The starting design is a helical minibinder of 75 residues that sits against a putative bacterial 3-methyladenine DNA glycosylase.

Starting design: MEWLRELLKQLSEEEAEKIMQKLHDKFGTDDFFEEVIETYATPYKSQEEYAENLYRIMKQLMEKFSEEDVLSALR

Target: MSLALPAPALAPLLLGASLTVRGCTGRIVETEAYTPDDPASHSFPGPTRRNAAMFGPPGHAYVYRIYGLHWCLNVVGLPGHAVLIRALEPLSGLEAMQARRGPGKPLCKGPGMLAEALGITGADDARPFDSADFSLTLDPPEAYLTGTRIGITKAADWPLRFGLTGSRHLSRGF

Computed backbone of the complex, before any changes:
């Protein structure tokens, strides 16, 4: 199945997928779509040095850092379209994830949390999902939840946040 | 708290990141701090958007931590 899709189509397609990074695997349970016509998107001003990966080939990572604190992982679709991975269900490698996160901390219930759990940094920006230690295996659901995106002020009512029905691993309920 | 919003708008990106680092140094082990940061993990495209997000983060932190402790990051 091709990842060369508009982000609103790609985001629900990625739900249920197994994301494997550095020997750790999680199931994607929550995504958000960002498009070039979207005033909330990094791609809205067009390509820049910092967002260049967002305009690169489909099926590559776009990784950015916010507030000097957190990395956020996106999967690129069509140029300027990206899907933010907001939460994972941890499946394997939990000891390594916990070691990165610290004792007692939630592993993957937020975009910064999951990036830390998987050891994702800016070194993974523009990386293809095509190796044993950096891969996606699609398993899209027949149905999913749709809602508004979290923490934005522009285009705040657009229905571009998607979640696996019934998951306990969402960063926020619908 | 319009005075805080206006003060944050005047900061450079580097100055705003220093404030965020101080908040993280003080509150970063608390799960609530992470929940707030994860709420505002969306992209921003301008210094004005950064400043607004930082304002909203600080206001939300004040719901659980003392106003004085949160504002100490400005020092």
């Amino acid at each position: 199945m091709s990842l060369a899709l508009p982000a609103p189509a790609l985001a629900p397609l990625l739900l249920g997928a197994s994301l494997t990074v550095r020997g750790c695997t999680g199931r994607i349970v929550e995504t958000e779509a960002y498009t070039p016509d979207d005033p909330a998107s990094h791609s809205f001003p067009g390509p820049t040095r910092r967002n260049a990966a967002m305009f690169g080939p489909p099926g590559h990572a776009y990784v950015y850092r916010i507030y000097g604190l957190h990395w956020c992982l996106n999967v690129v679709g069509l140029p300027g379209h990206a899907v933010l991975i907001r939460a994972l269900e941890p499946l394997s490698g939990l000891e390594a994830m916990q070691a990165r996160r610290g004792p007692g901390k939630p592993l993957c219930k937020g975009p910064g949390m999951l990036a830390e759990a998987l050891g994702i940094t800016g070194a993974d920006d523009a990386r293809p999902f095509d190796s044993a230690d950096f891969s996606l295996t699609l398993d899209p659901p027949e149905a999913y939840l749709t809602g508004t995106r979290i923490g934005i002020t522009k285009a705040a009512d657009w229905p571009l946040r998607f979640g696996l029905t019934g998951s306990r691993h969402l960063s926020r309920g619908f | 708290m319009e005075w805080l919003r206006e003060l944050l708008k005047q900061l450079s990106e580097e100055e705003a990141e220093k404030i965020m680092q101080k908040l993280h140094d003080k509150f970063g082990t608390d799960d609530f701090f992470e929940e707030v940061i994860e709420t505002y993990a969306t992209p921003y495209k301008s210094q004005e958007e950064y400043a607004e997000n930082l304002y909203r983060i600080m206001k939300q932190l004040m719901e659980k931590f003392s106003e004085e402790d949160v504002l100490s990051a400005l020092r």

The binder's helix 3 lies along the target's G110 to M113, and the loop after it runs past the target's Y34, H42 and Y64. Side chains from helices 2, 3 and 4 gather around the target's Y67, while binder carboxylates pair with the target's R50, R101, K105 and K154. Every structure and binding effect here is a model's prediction, plausible but never measured. Each design is compared with the template, the best sequence so far.

Q: What happens if the binder changes I to V at position 37 and A to M at position 41?

A: Predicted binding stays about level, and neither change is kept. In helix 3, I37 touches the target's H70, whereas V37 touches its Y67. In the loop, M41 keeps alanine's contact with the target's P111 and adds I66, Y67, H70 and C72, but loses a backbone hydrogen bond to Y64. Gains and losses may cancel.

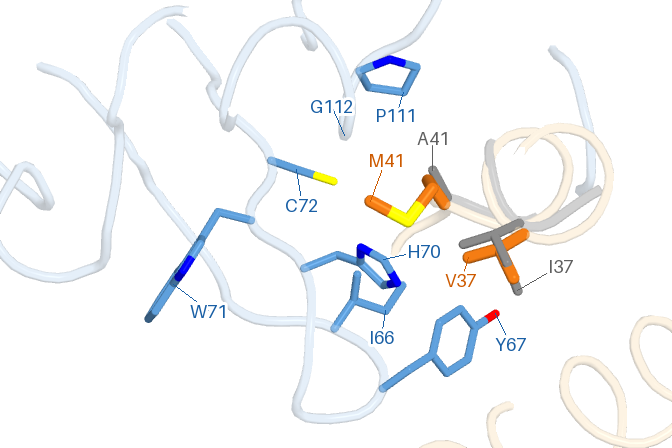
Binder changes I to V at 37 and A to M at 41 near the target's Y67, H70, C72 and P111, with old side chains gray, new ones orange and target residues blue. Only one of the repeated predictions is pictured each time, with dashes for its possible hydrogen bonds; the text follows the consensus of the predictions, so the two can differ.

Q: How about T to I at position 42 with E to Y at position 49?

A: This design underperforms in silico. The binder's I42 still rests against the target's I152 but cannot make threonine's hydrogen bond to the G151 backbone. In helix 4, Y49 trades a salt bridge with the target's K154 for packing and a bond to its backbone. Either polar loss could be responsible.

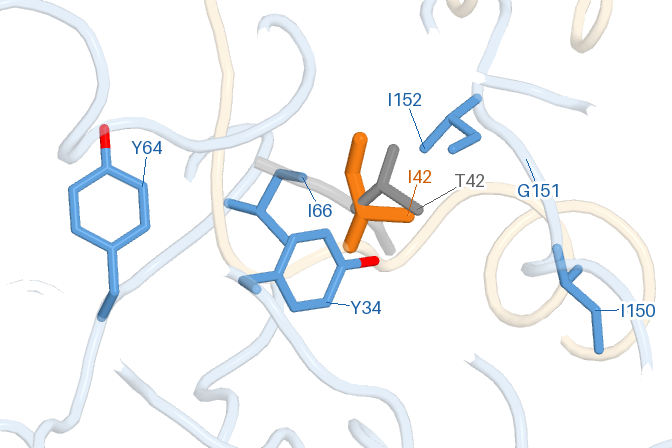
T to I at binder position 42, with the target's I150, G151 and I152.

Q: What follows from E to A at position 34 and P to D at position 43?

A: The design is predicted to bind far more weakly, and it cannot be placed reliably on the target. Alanine removes the binder's salt bridge to the target's R101. Aspartate puts a charge where proline nestles among the target's Y34, H42 and Y64. Both look costly, but their effects cannot be separated.

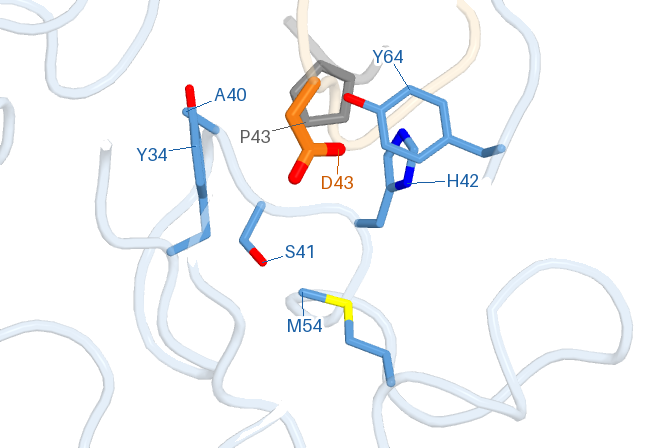
P to D at binder position 43, with the target's Y34, H42 and Y64.

Q: Does N to R at position 53 make a difference?

A: It makes little difference in silico, so the template stands. The binder's R53 still lies against the target's Y67, without asparagine's hydrogen bond. The salt bridge from binder E49 to target K154 also disappears, suggesting that neither interaction is indispensable here.

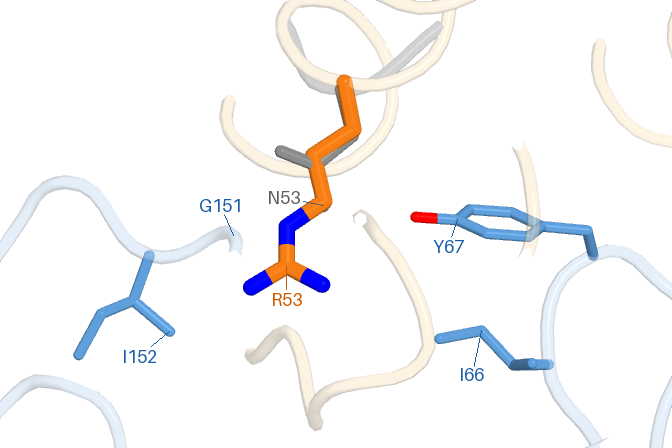
N to R at binder position 53, beside the target's Y67 and G151.

Q: And E to Q at position 38 with T to D at position 39?

A: The pair outperforms in silico and becomes the template. In helix 3, Q38 keeps glutamate's contacts, including hydrogen bonds to the backbone of the target's G112 and M113. D39 turns threonine's hydrogen bond with the target's R172 into a salt bridge and also touches I150. The new charge pair may help, as may a neutral amide that is easier to bury at 38.

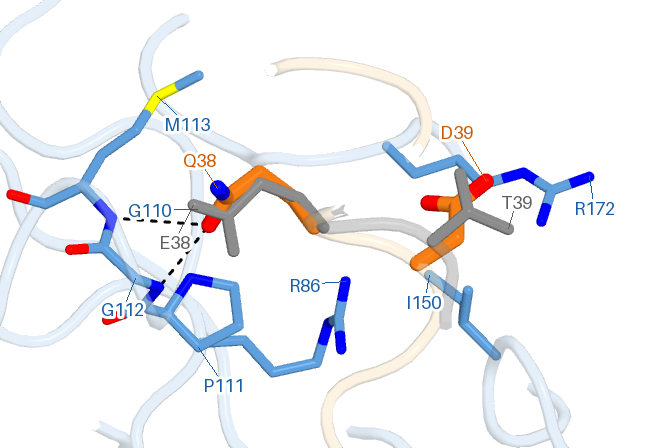
E to Q at binder position 38 and T to D at 39, with the target's G112, M113, I150 and R172.

Q: What does A to Y at position 41 do?

A: It underperforms badly in silico. Where the binder's alanine touches the target's P111, tyrosine also reaches I66, H70, C72 and G112 and hydrogen-bonds to H70. Nearby, the binder's T42 loses its hold on the target's Y34. The rigid ring may be too bulky to fit without disturbing the loop.

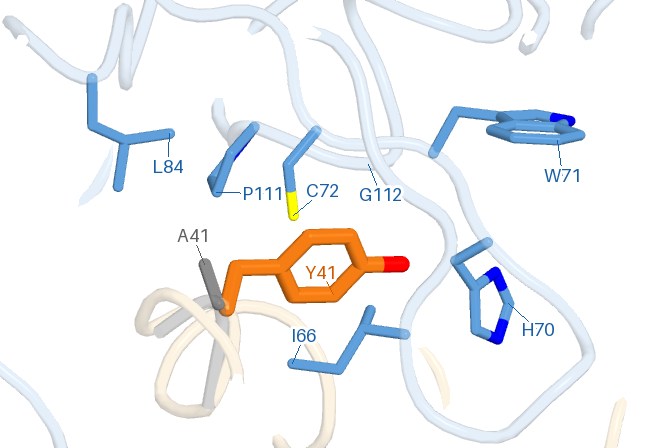
A to Y at binder position 41, among the target's I66, H70, C72 and P111.

Q: What if the loop takes Y to I at position 44 and K to N at position 45?

A: This design is predicted to bind more tightly, and both changes join the template. The binder's I44 keeps tyrosine's contact with the target's Y67, adds I66 and makes a backbone hydrogen bond to H42. N45 gives up lysine's bonds to the target's P39 and A40 backbone for one to S41. Smaller side chains may let the loop seat more closely, though either change could supply the gain.

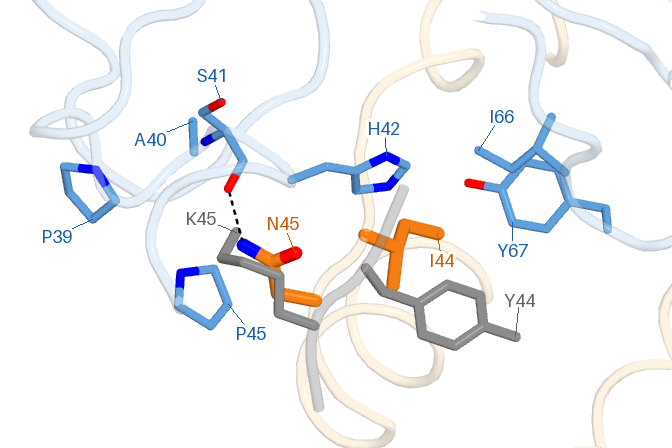
Y to I at binder position 44 and K to N at 45, with the target's S41, H42, I66 and Y67.

Q: How does the binder fare with M to F at position 20 and E to I at position 49?

A: It is predicted to bind much more weakly. In helix 2, F20 meets the target's Y67 and L69 just as methionine does. I49 still touches the target's K154 but cannot pair with its charge. That loss may contribute, yet the contacts do not account for so large a drop.

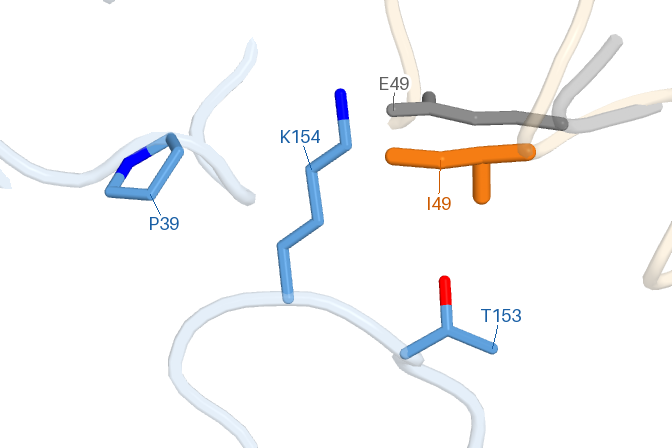
E to I at binder position 49, beside the target's T153 and K154.

Q: What comes of N to Q at position 45?

A: Glutamine underperforms in silico, and asparagine stays. The binder's Q45 retains the bond to the target's S41 backbone and the contact with H42, and adds a bond to the P39 backbone. Extra contacts need not help: the longer side chain may cost more to hold still.

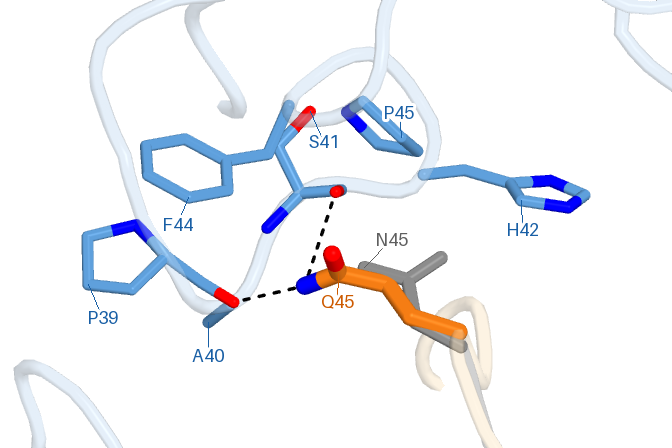
N to Q at binder position 45, with the target's P39, S41 and H42.

Q: What about E to I at position 35 and A to G at position 41?

A: The design underperforms severely in silico, with no dependable bound arrangement. The binder's E35 only grazes the target's M113, while A41 leans on P111. Glycine removes that methyl group and may loosen the loop, although the isoleucine cannot be cleared of blame.

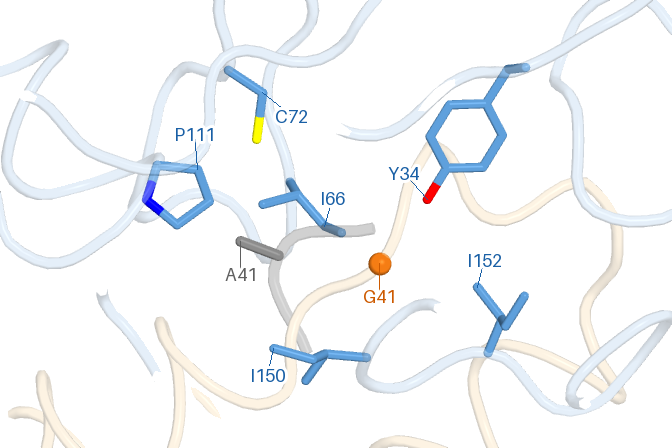
A to G at binder position 41, overlaid on the template's pose near the target's I66, C72 and P111.

Q: Where do P to K at position 43 and I to K at position 57 lead?

A: They lead to far weaker predicted binding. The binder's K43 keeps proline's contacts with the target's Y34 and H42, touches Y64 and hydrogen-bonds to N74. In helix 4, K57 replaces isoleucine against the target's Y67. Both put charge into formerly nonpolar contacts, which is probably costly, and losing proline may also relax the loop.

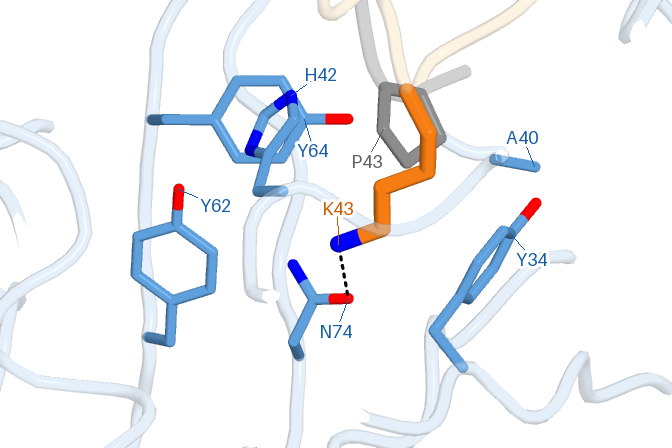
P to K at binder position 43, with the target's Y34, H42, Y64 and N74.

Q: What is the effect of D to Q at position 39 with Y to M at position 40?

A: The design is predicted to bind more weakly. The binder's Q39 reduces the salt bridge with the target's R172 to a hydrogen bond. M40 keeps tyrosine's backbone bond and packing with the target's Y67 but loses G151. Either the missing charge or the missing ring might matter.

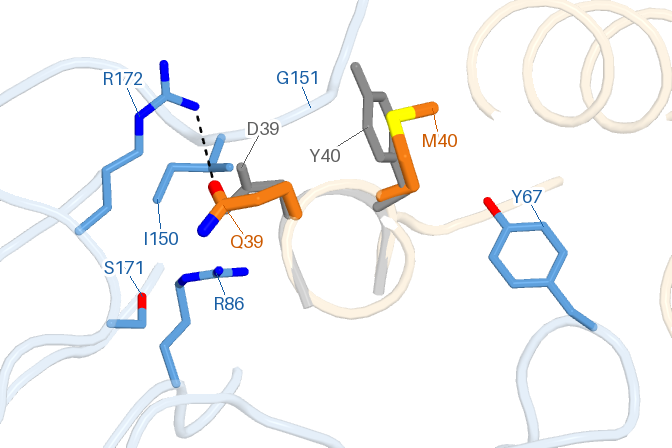
D to Q at binder position 39 and Y to M at 40, with the target's Y67, G151 and R172.

Q: And Y to H at position 40 alone?

A: It performs about the same in silico and is not adopted. The binder's H40 holds the target's Y67 as tyrosine does and loses G151, whose backbone now bonds to the binder's R56. The ring's contact with G151 therefore seems dispensable, which points tentatively to position 39 in the previous design.

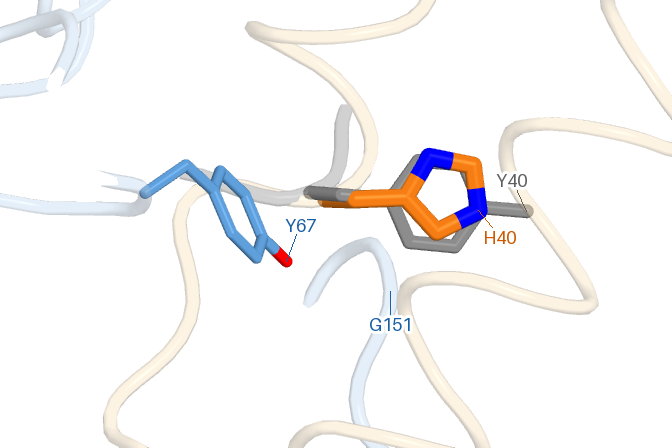
Y to H at binder position 40, with the target's Y67 and G151.

Q: Suppose helix 4 takes E to K at position 49 and N to D at position 53?

A: Predicted binding becomes far weaker. The binder's K49 loses the salt bridge to the target's K154, which it may now repel. D53 preserves the hydrogen bond to the target's Y67 but brings a charge against the ring. The binder's Y40 also lets go of that tyrosine, suggesting a wider disturbance.

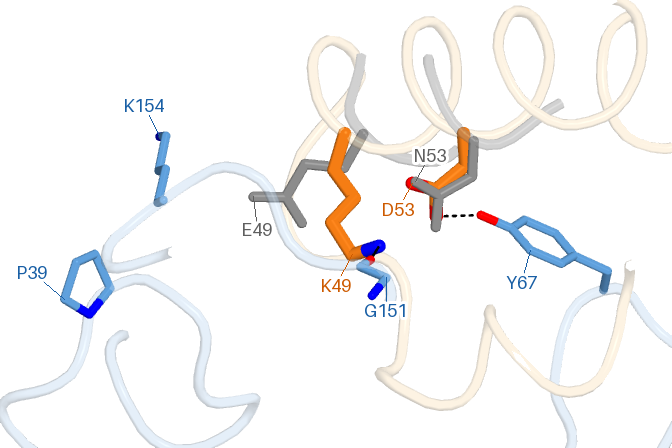
E to K at binder position 49 and N to D at 53, with the target's Y67 and K154.

Q: How do E to N at position 35 and N to P at position 53 compare?

A: Together they underperform in silico. The binder's N35, like glutamate, only brushes the target's M113. P53 loses the hydrogen bond to the target's Y67 and scarcely reaches it. Since arginine is tolerated without that bond, proline's tendency to distort a helix is a likelier explanation, though position 35 may contribute.

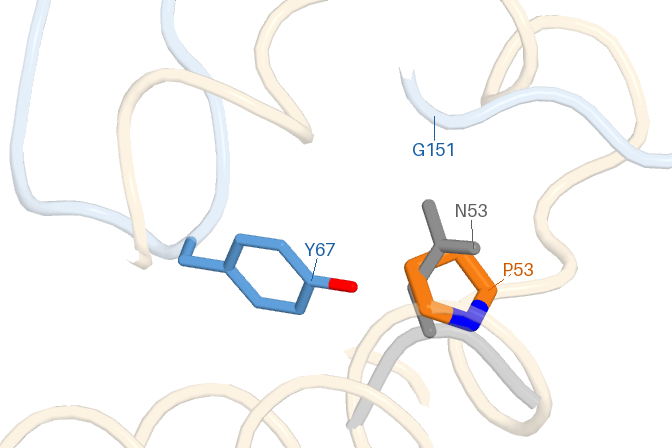
N to P at binder position 53, near the target's Y67 and G151.

Q: What happens with D to L at position 31 and Q to L at position 38?

A: The design is predicted to bind far more weakly. The binder's L31 exchanges a salt bridge with the target's K105 for contact with P106. L38 still lies against the target's G110, P111 and M113 but cannot hydrogen-bond to the G112 and M113 backbone. Nonpolar contact appears a poor substitute at one or both sites.

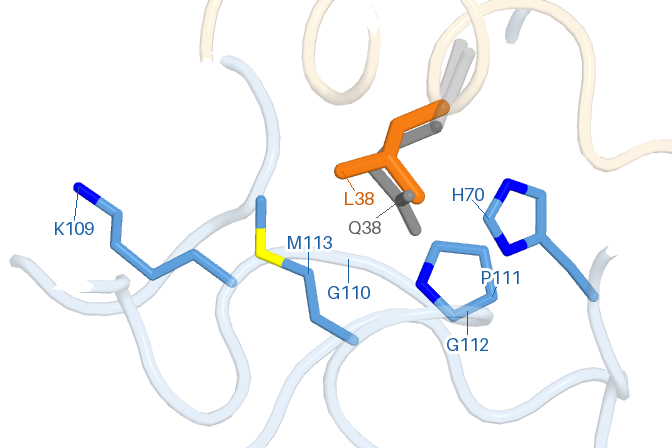
Q to L at binder position 38, with the target's G110, P111, G112 and M113.

Q: What does A to M at position 41 do by itself?

A: It outperforms the template in silico and is kept. The binder's M41 extends alanine's contact with the target's P111 to H70 and C72, and the binder's H24 gains a hydrogen bond to H70. Flexible methionine may fill a space that tyrosine crowds. Its earlier neutral result comes with V37 and a different template, either of which could mask the benefit.

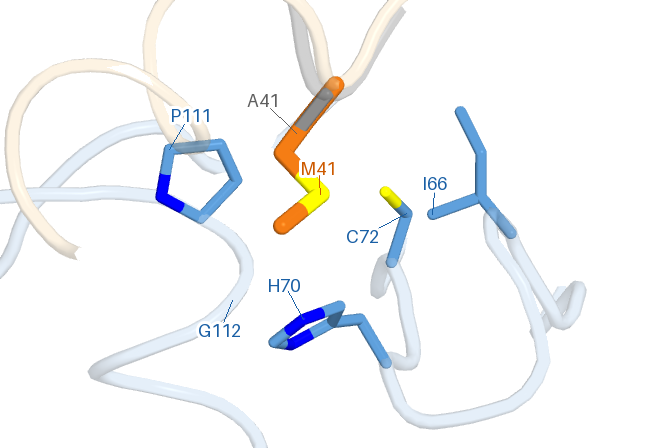
A to M at binder position 41, with the target's H70, C72 and P111.

This design is the best overall. It carries Q38, D39, M41, I44 and N45, has a confidently modelled interface and is predicted to bind far more tightly than the start.

Final design: MEWLRELLKQLSEEEAEKIMQKLHDKFGTDDFFEEVIQDYMTPINSQEEYAENLYRIMKQLMEKFSEEDVLSALR

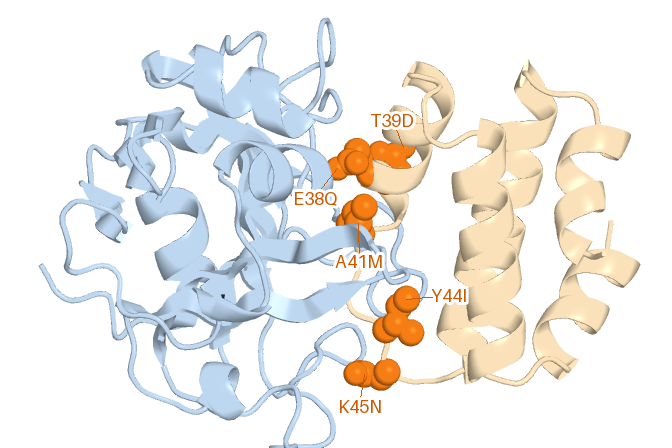
The final complex, with the target pale blue, the binder pale orange and side chains that differ from the start as orange spheres.

For this target, the predictions favor an interface carried by binder positions 38 to 45. They prefer a hydrogen-bonding glutamine at 38 against the target's G112 and M113 backbone, together with aspartate at 39 facing its R172. Position 41 suits a flexible nonpolar side chain beside the target's H70, C72 and P111. The best loop keeps T42 and P43, then places isoleucine at 44 against the target's I66 and Y67 and a short amide at 45 by its S41.

Around this core, the predictions favor keeping carboxylates at binder positions 31, 34 and 49 opposite the target's K105, R101 and K154, and keeping M20 and I57 against its Y67, although this evidence comes from paired changes. Histidine at 40 and arginine at 53 are tolerated. The clearest things to avoid are tyrosine at 41 and glutamine at 45, both of which add contacts yet weaken predicted binding. Less certainly, the predictions disfavor glycine at 41, charge at 43 or 57, leucine at 38 and proline at 53.